The site on this DUF3168 domain-containing protein from Lactobacillales posed a mixed chemical problem. Its strands displayed aromatic and aliphatic side chains alongside several aspartates, and one loop carried a run of glutamates. A binder had to cover nonpolar surface without stripping water from charged groups and leaving them unpaired.

Target sequence: MIKPSITQELYDTIYFNLEKMCYTVYEKLPEEEVPYPFIVMGPIHKRHRNLKTAIGVICDVDIDVWGDSESRFSVDSIIDEIDSVTRINTDSWKFIKRINESDCQILHDNSTDHDLLHGVMSLVFESR

Starting minibinder, 77 residues: SPLSEFQQRLLISALRNWRRGRPRNKAQAERLRRRLESPEVREAVRKVLENGPEDAKEEVRELVRQLEEAIREVEAQ

Modelled complex:
Amino acid sequence: MIKPSITQELYDTIYFNLEKMCYTVYEKLPEEEVPYPFIVMGPIHKRHRNLKTAIGVICDVDIDVWGDSESRFSVDSIIDEIDSVTRINTDSWKFIKRINESDCQILHDNSTDHDLLHGVMSLVFESR
Amino acid sequence: SPLSEFQQRLLISALRNWRRGRPRNKAQAERLRRRLESPEVREAVRKVLENGPEDAKEEVRELVRQLEEAIREVEAQ
């Protein structure tokens, strides 16, 4: 049975929560240069997981946080705040973060004249 | 339409960073494969390879090759 918009509900909830925190969030790479820091949300990947008595839904959430050398503290703060969220309730679903399957890193691109900071967040949430 | 210079810069930076954060296990390799195969990334890569400056084309080709190799190395373990 197709459940209506589980990934859309999760995506919209995360997106709006980030905007409520006053972060700049995009659904794709911005076409014009924008102030750092900013967030880009990737599409949510849904997969199924067999549980003892039911099939669970697992959602992979990819979030990219971009900054420059002057925004390192802000990038760290954004990542910490996002990473601290262990439960997300949408209209139809309750999600719990699978901490051991989630990962985040801050990486530097030092191949150009300008340092870029890139927070790479690979989050995993399970529906209940 | 072609990528803007800014979008191209961010794409290449992301690819470089994913190379540096190489997958260490099969779950991470699968996650990286999905990032590379996502519609946005695939389209951005395609646009650079079709319409980008030659230096960018060569770098993007090499980065994608290296990422796919890193994924295959983990998958073979």
């Amino acid at each position: 049975m197709i459940k209506p918009s589980i990934t859309q509900e999760l995506y919209d909830t995360i997106y709006f929560n980030l905007e409520k925190m006053c972060y700049t969030v995009y659904e794709k790479l911005p076409e014009e240069e924008v102030p750092y820091p900013f967030i880009v949300m990737g599409p949510i990947h849904k997969r199924h997981r067999n549980l003892k008595t039911a099939i669970g839904v697992i959602c992979d959430v990819d979030i990219d946080v971009w900054g420059d050398s002057e925004s390192r503290f802000s990038v760290d703060s954004i990542i910490d705040e996002i990473d601290s969220v262990t439960r997300i309730n949408t209209d139809s679903w309750k999600f719990i973060k699978r901490i051991n399957e989630s990962d985040c890193q801050i990486l530097h691109d030092n191949s150009t004249d300008h340092d870029l900071l890139h927070g790479v967040m690979s989050l995993v949430f399970e529906s209940r | 339409s072609p990528l803007s210079e800014f979008q191209q810069r961010l794409l290449i930076s992301a690819l470089r960073n994913w190379r540096r954060g190489r997958p260490r296990n099969k779950a991470q390799a699968e996650r990286l494969r999905r990032r590379l195969e996502s519609p946005e990334v695939r389209e951005a890569v395609r646009k650079v390879l079709e319409n980008g400056p030659e230096d960018a084309k060569e770098e993007v080709r090499e980065l994608v090759r290296q990422l796919e190799e890193a994924i295959r190395e983990v998958e073979a373990q």

All structures and effects on binding came from a prediction model and are presumably sensible estimates, but none was measured. Each design was made from the best one so far, called the template. Residues belong to the binder unless marked as the target's.

## Design 1

Phe6Leu, Ser13Asn, Arg16Glu and Arg35Lys together came out far behind the starting template in the prediction. In helix 1, Leu6 lost the ring's contact with target Phe38, while positions 13 and 16 gave up their hydrogen bond and salt bridge to target Asp109. In helix 2, Lys35 still paired with target Asp62 but no longer bonded to target Asp64 or the Met121 backbone. Any of these losses could have contributed.

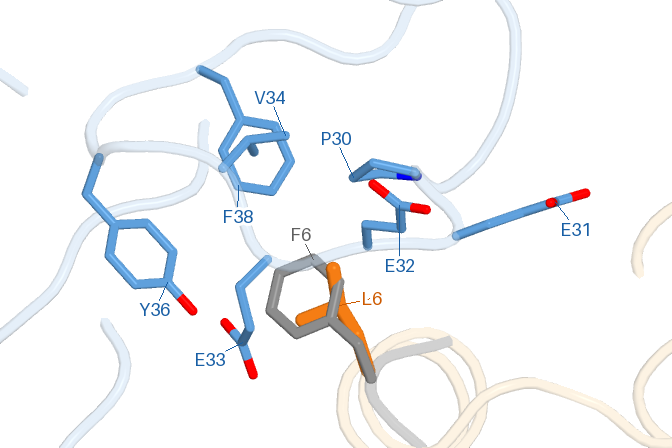
Phe6Leu near target Pro30 and Phe38, with the old side chain in gray, the new one in orange and target residues in blue. Here and below, any dashes link polar atoms that lie close in one sampled model; the text counts only contacts that most of the models share.

## Design 2

Phe6Trp, Arg20Glu, Arg31His and Arg35Lys were predicted to destabilize the complex severely. Trp6 kept the old packing and added target Val34, while Glu20 lost a hydrogen bond to the target's His108 backbone. The likelier cost lay in helix 2, where positions 31 and 35 surrendered their salt bridges to the acidic patch of target Asp60, Asp62 and Asp64.

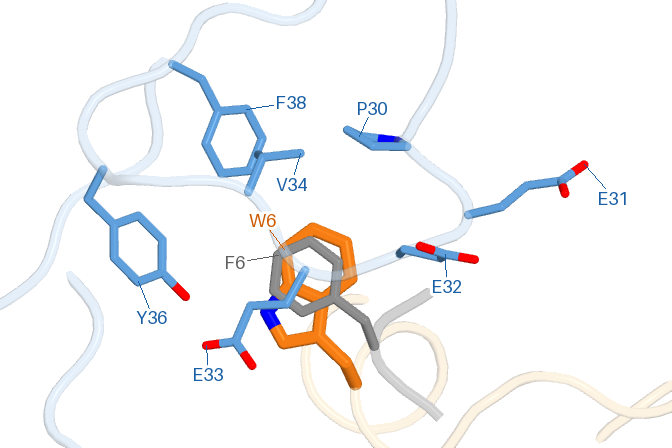
Phe6Trp beside target Pro30, Val34 and Phe38.

## Design 3

The helix 1 swaps Leu10Phe and Arg16Lys were predicted to be highly damaging. Phe10 retained target Leu29, Phe38 and Trp66 and also reached Tyr36 and Leu116, and Lys16 preserved the salt bridge to target Asp109. These contacts did not explain the result, although the loss of hydrogen bonds from Gln7 and Arg20 to the target backbone suggested that the ring displaced the helix.

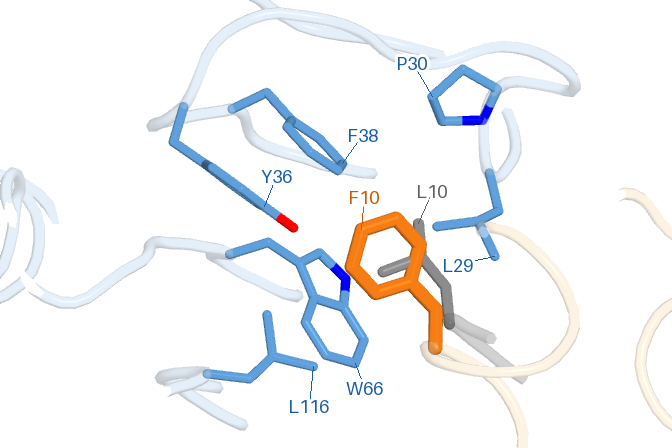
Leu10Phe among target Leu29, Tyr36, Phe38 and Trp66.

## Design 4

With Phe6Arg, Arg20Leu, Arg34His and Arg35Phe, the design fell far behind in the prediction. The binder could not be placed reliably, so its new contacts were unknown. Putting a charge where Phe6 had packed, while removing helix 2 arginines that had paired with target aspartates, plausibly upset both regions.

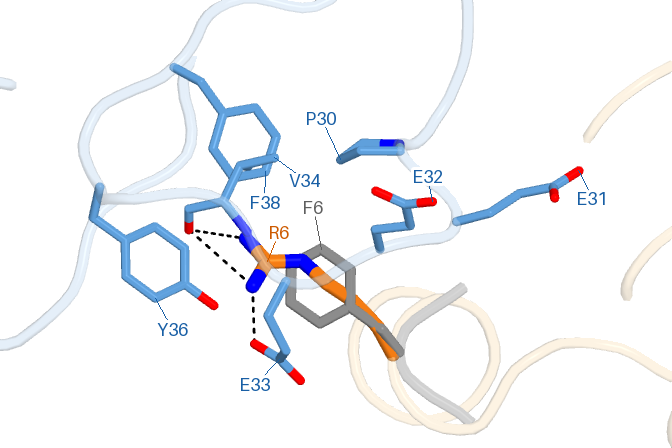
Phe6Arg with target Pro30, Glu32, Glu33 and Phe38.

## Design 5

Asn17Ser, Trp18Tyr, Glu40Ser and Val41Ile came out ahead in the prediction, and all four entered the template. In helix 1, Ser17 kept the hydrogen bond to target His118, and both it and Tyr18 now packed against that ring. In helix 3, Ser40 maintained the contacts with target Lys28 and the Leu29 backbone, while Ile41 grazed target Leu29. Elsewhere, Phe6 gained target Val34 and Tyr36, although Arg9 lost its salt bridge to target Glu33. A closer fit and less negative charge near the acidic loop may both have helped.

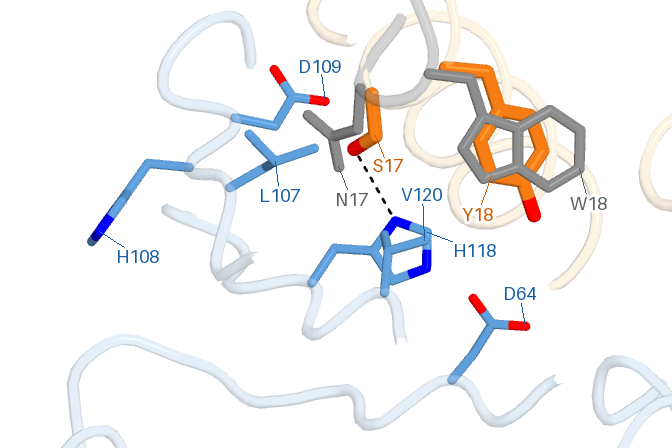
Asn17Ser and Trp18Tyr near target Leu107, His118 and Val120.

## Design 6

Ser1His, Gln7Val, Ser13Val and Arg31Ser were predicted to be damaging. The N-terminal residue lost its hydrogen bond to target Glu31, and Val13, lacking a hydroxyl, lay against target Asp109 without bonding to it. Val7 still touched target Glu31, while position 31 traded a hydrogen bond with the target's Glu101 backbone for one with target Ser122. Depriving carboxylates of partners was a plausible cost.

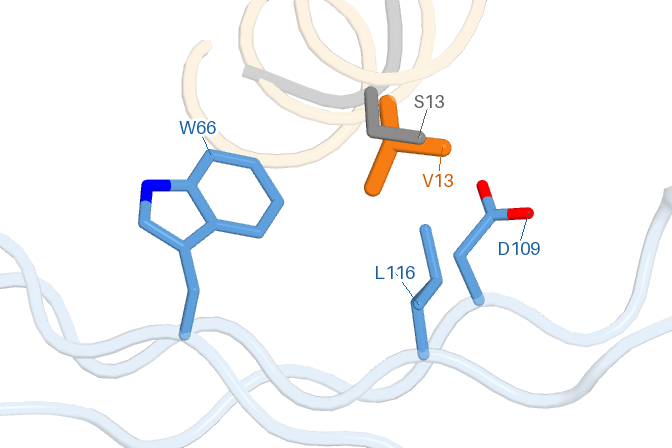
Ser13Val beside target Trp66, Asp109 and Leu116.

## Design 7

Arg20Glu and Gly21Ile were predicted to stabilize the complex, and both were carried forward. Gly21, in the loop after helix 1, had only brushed target Gln105, whereas the branched isoleucine covered target Leu107 and Val120. Arg35 also gained contact with target Val120. Because Glu20 lost the hydrogen bond to the target's His108 backbone, the new hydrophobic packing was the likelier benefit, though neither swap was tested alone.

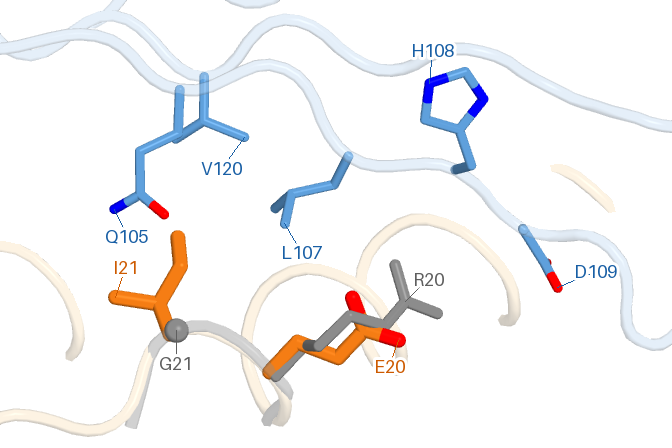
Gly21Ile and Arg20Glu near target Leu107, His108 and Val120.

## Design 8

Combining Ser1Tyr, Ile21Asn, Arg34Tyr and Ser40Tyr put the design far behind in the prediction. The polar Asn21 abandoned target Leu107 and Val120, Tyr34 lost a salt bridge to target Asp62, and Tyr1 lost the bond to target Glu31. Tyr40 spread over target Val40, Gly42 and Pro43 and hydrogen-bonded to target Asp64, evidently without compensating.

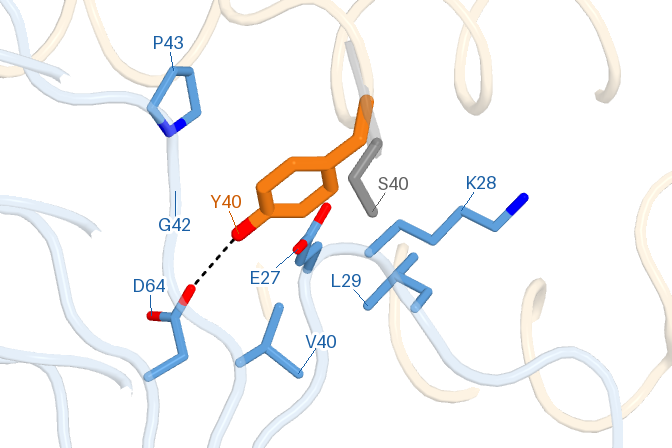
Ser40Tyr among target Lys28, Leu29, Pro43 and Asp64.

## Design 9

For Phe6Tyr with Glu20Trp, the prediction was a large destabilization. Trp20 settled against target Leu107, but Tyr6 lost target Val34, Tyr36 and Phe38, and Leu10 also parted from target Phe38. The added hydroxyl may have fitted poorly in this largely nonpolar pocket.

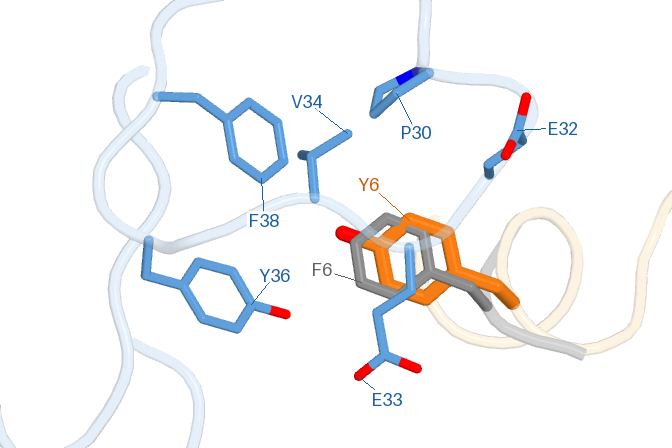
Phe6Tyr with target Val34, Tyr36 and Phe38.

## Design 10

Ser13His, Ile21Tyr, Ser40Glu and Ile41Met were predicted to be very damaging. His13 kept the hydrogen bond to target Asp109, but Tyr21 exchanged target Val120 for Gln105. Glu40 left target Lys28 and the Leu29 backbone for Pro43, and Met41 had no lasting contact. Phe6 also lost target Val34 and Tyr36, suggesting a looser hold on the acidic loop.

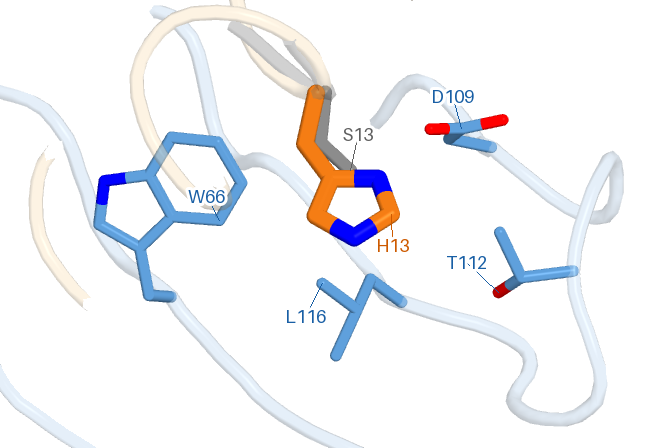
Ser13His near target Trp66, Asp109 and Leu116.

## Design 11

Ser13Thr and Arg24Lys were predicted to be tolerated, with no clear gain, so the template stayed unchanged. Thr13 reached target Leu116 as valine had, but its hydroxyl preserved the bond to target Asp109. Loop position 24 made no persistent contact with either side chain.

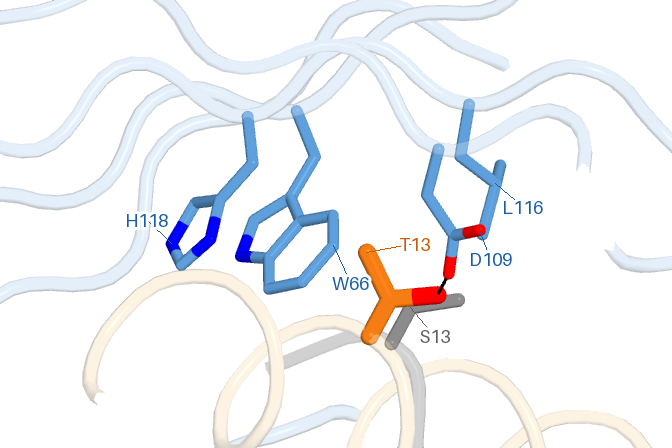
Ser13Thr beside target Trp66, Asp109 and Leu116.

## Design 12

The design carrying Arg9His, Arg16Tyr, Ile21Ser and Ala44Ile came out behind in the prediction. Tyr16 gave up the salt bridge to target Asp109, and the small Ser21 lost target Val120 and only skimmed Leu107. These losses apparently outweighed a new hydrogen bond from His9 to target His114 and packing by Ile44, in helix 3, against target Leu29.

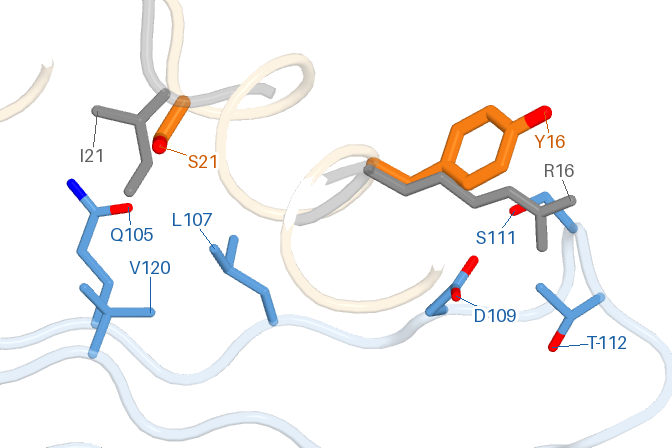
Arg16Tyr and Ile21Ser with target Leu107, Asp109, Ser111 and Val120.

## Design 13

Ile21Gly and Ser40Glu, both returns to starting residues, were predicted to destabilize the complex. Glycine removed the packing against target Leu107 and Val120. Glu40 kept the bond to the target's Leu29 backbone but lost target Lys28, and Phe6 again withdrew from target Val34 and Tyr36. Exposed nonpolar surface and repulsion from the acidic loop were both possible causes.

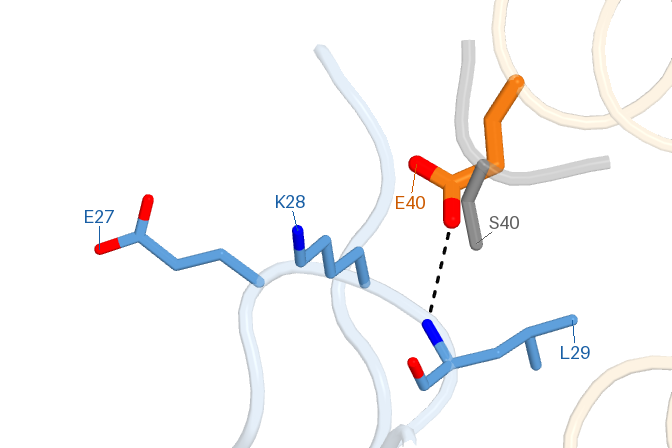
Ser40Glu near target Glu27, Lys28 and Leu29.

## Design 14

Arg9Asn and Ala44Ile came out level with the template in the prediction and were not retained. In helix 1, Asn9 replaced packing against target His114 with a hydrogen bond. Ile44 rested more fully on target Leu29, while Tyr18 and Arg35 lost target Val120. The tolerance of Ile44 suggested that other swaps had caused the setback in design 12.

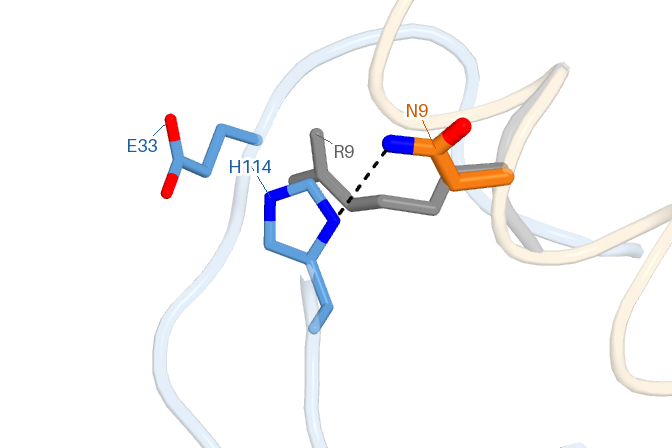
Arg9Asn with target Glu33 and His114.

## Design 15

Arg9Asn, Ala14Leu, Arg16Gln and Tyr18Lys, all in helix 1, were predicted to be roughly neutral, and the template stood. Leu14 kept target Trp66 and added His118, while the other new side chains made only glancing contacts. The salt bridge from Arg16 to target Asp109 thus appeared dispensable here, perhaps because leucine packing offset its loss.

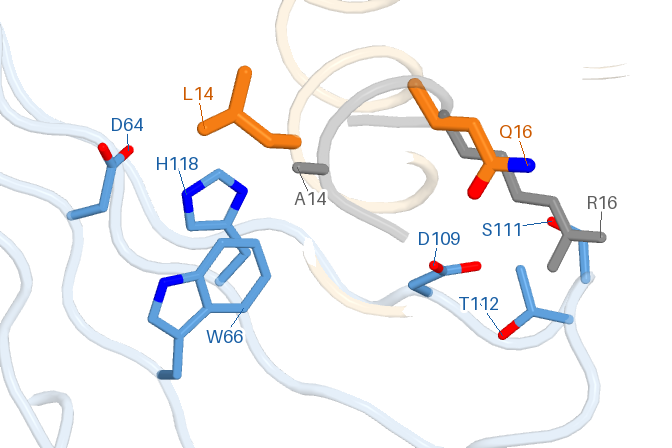
Ala14Leu and Arg16Gln near target Trp66, Asp109 and His118.

## Design 16

Gln7Met and Pro39Leu left predicted stability about the same and were not adopted. Met7 lay against target Glu31 as glutamine had, suggesting that the amide was unnecessary. In helix 3, Leu39 lost only a marginal contact with target Pro43.

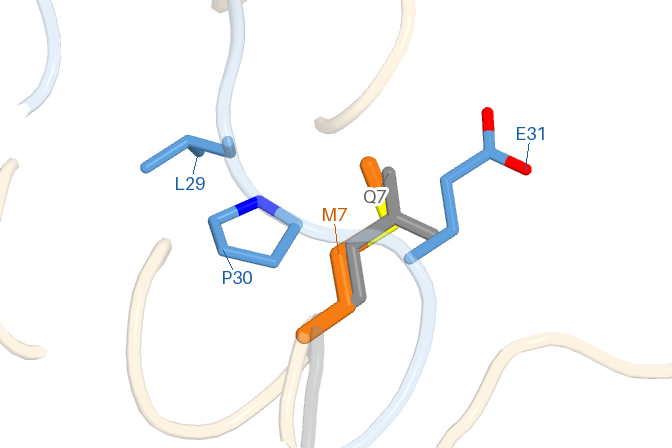
Gln7Met beside target Leu29, Pro30 and Glu31.

## Design 17

Leu10Tyr with Glu43Asp was predicted to be severely damaging. Tyr10 hydrogen-bonded to target Tyr36 but lost target Pro30, and the nearby Phe6 lost target Pro30 and Val34. Position 43, in helix 3, had no stable contact before or after, so crowding by a ring at position 10 was the likelier cause, consistent with design 3.

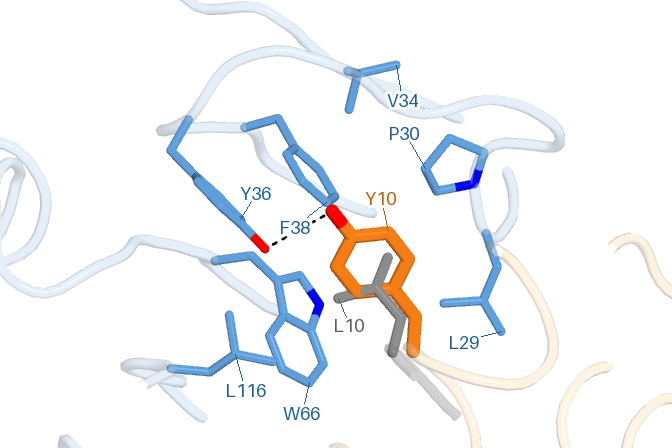
Leu10Tyr among target Pro30, Tyr36, Phe38 and Trp66.

## Design 18

Gln7Arg, Ile21Trp, Glu30Trp and Arg35Gly came out far behind in the prediction. Gly35 forfeited the salt bridge to target Asp64, the bond to the target's Met121 backbone and the surrounding packing, while Trp21 lost target Leu107. Arg7 paired with target Glu31, but Lys47 lost that same partner. Contact between Trp30 in helix 2 and target His45, and a shift of Arg31 onto target Asp62 and Asp64, apparently could not make up the difference.

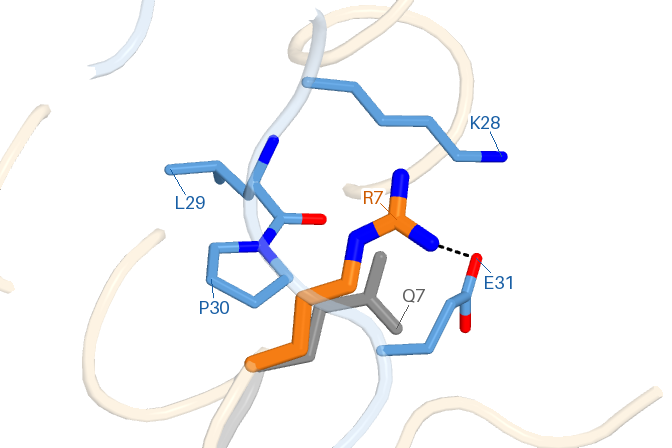
Gln7Arg near target Lys28, Leu29 and Glu31.

## Final design and preferences of the site

Design 7 was the best overall and came out far ahead of the start, with a confidently predicted interface. It carried Asn17Ser, Trp18Tyr, Arg20Glu, Gly21Ile, Glu40Ser and Val41Ile.

Final sequence: SPLSEFQQRLLISALRSYREIRPRNKAQAERLRRRLESPSIREAVRKVLENGPEDAKEEVRELVRQLEEAIREVEAQ

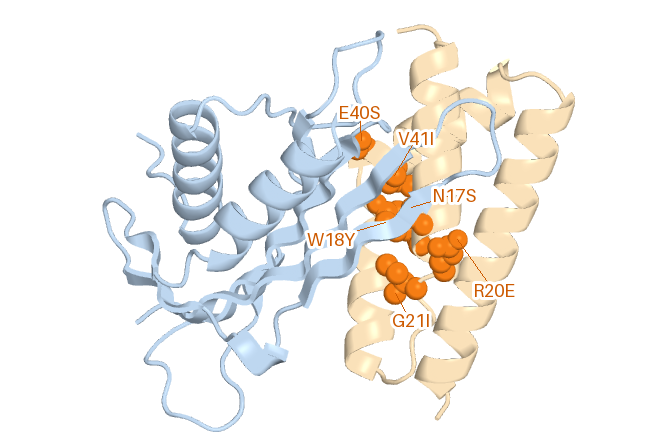
The whole final complex, with the target in pale blue, the binder in pale orange and side chains that differ from the start as orange spheres.

Because swaps always came in groups, preferences at single positions remained inferences. The predictions favored closely fitted nonpolar side chains: Phe6 against target Pro30, Val34, Tyr36 and Phe38; Leu10 against target Leu29, Phe38 and Trp66; and Ile21 over target Leu107 and Val120. Around these, they favored small hydrogen-bonding residues, with serine or threonine at 13 for target Asp109, Ser17 alongside the aromatic Tyr18 for target His118, and Ser40 for the target's Leu29 backbone. Arginines at 31, 34 and 35 supplied long, positively charged partners for target Asp103, Asp62 and Asp64.

Positions 7, 9, 14, 16, 18, 24, 39 and 44 each accepted a further swap in some combination. The predictions disfavored designs that replaced Phe6 or Ile21, put an aromatic ring at 10, placed glutamate or tyrosine at 40, or removed an interface arginine from helix 2. Extra contacts from bulkier residues did not make up for disturbing this arrangement of packing and charge pairing.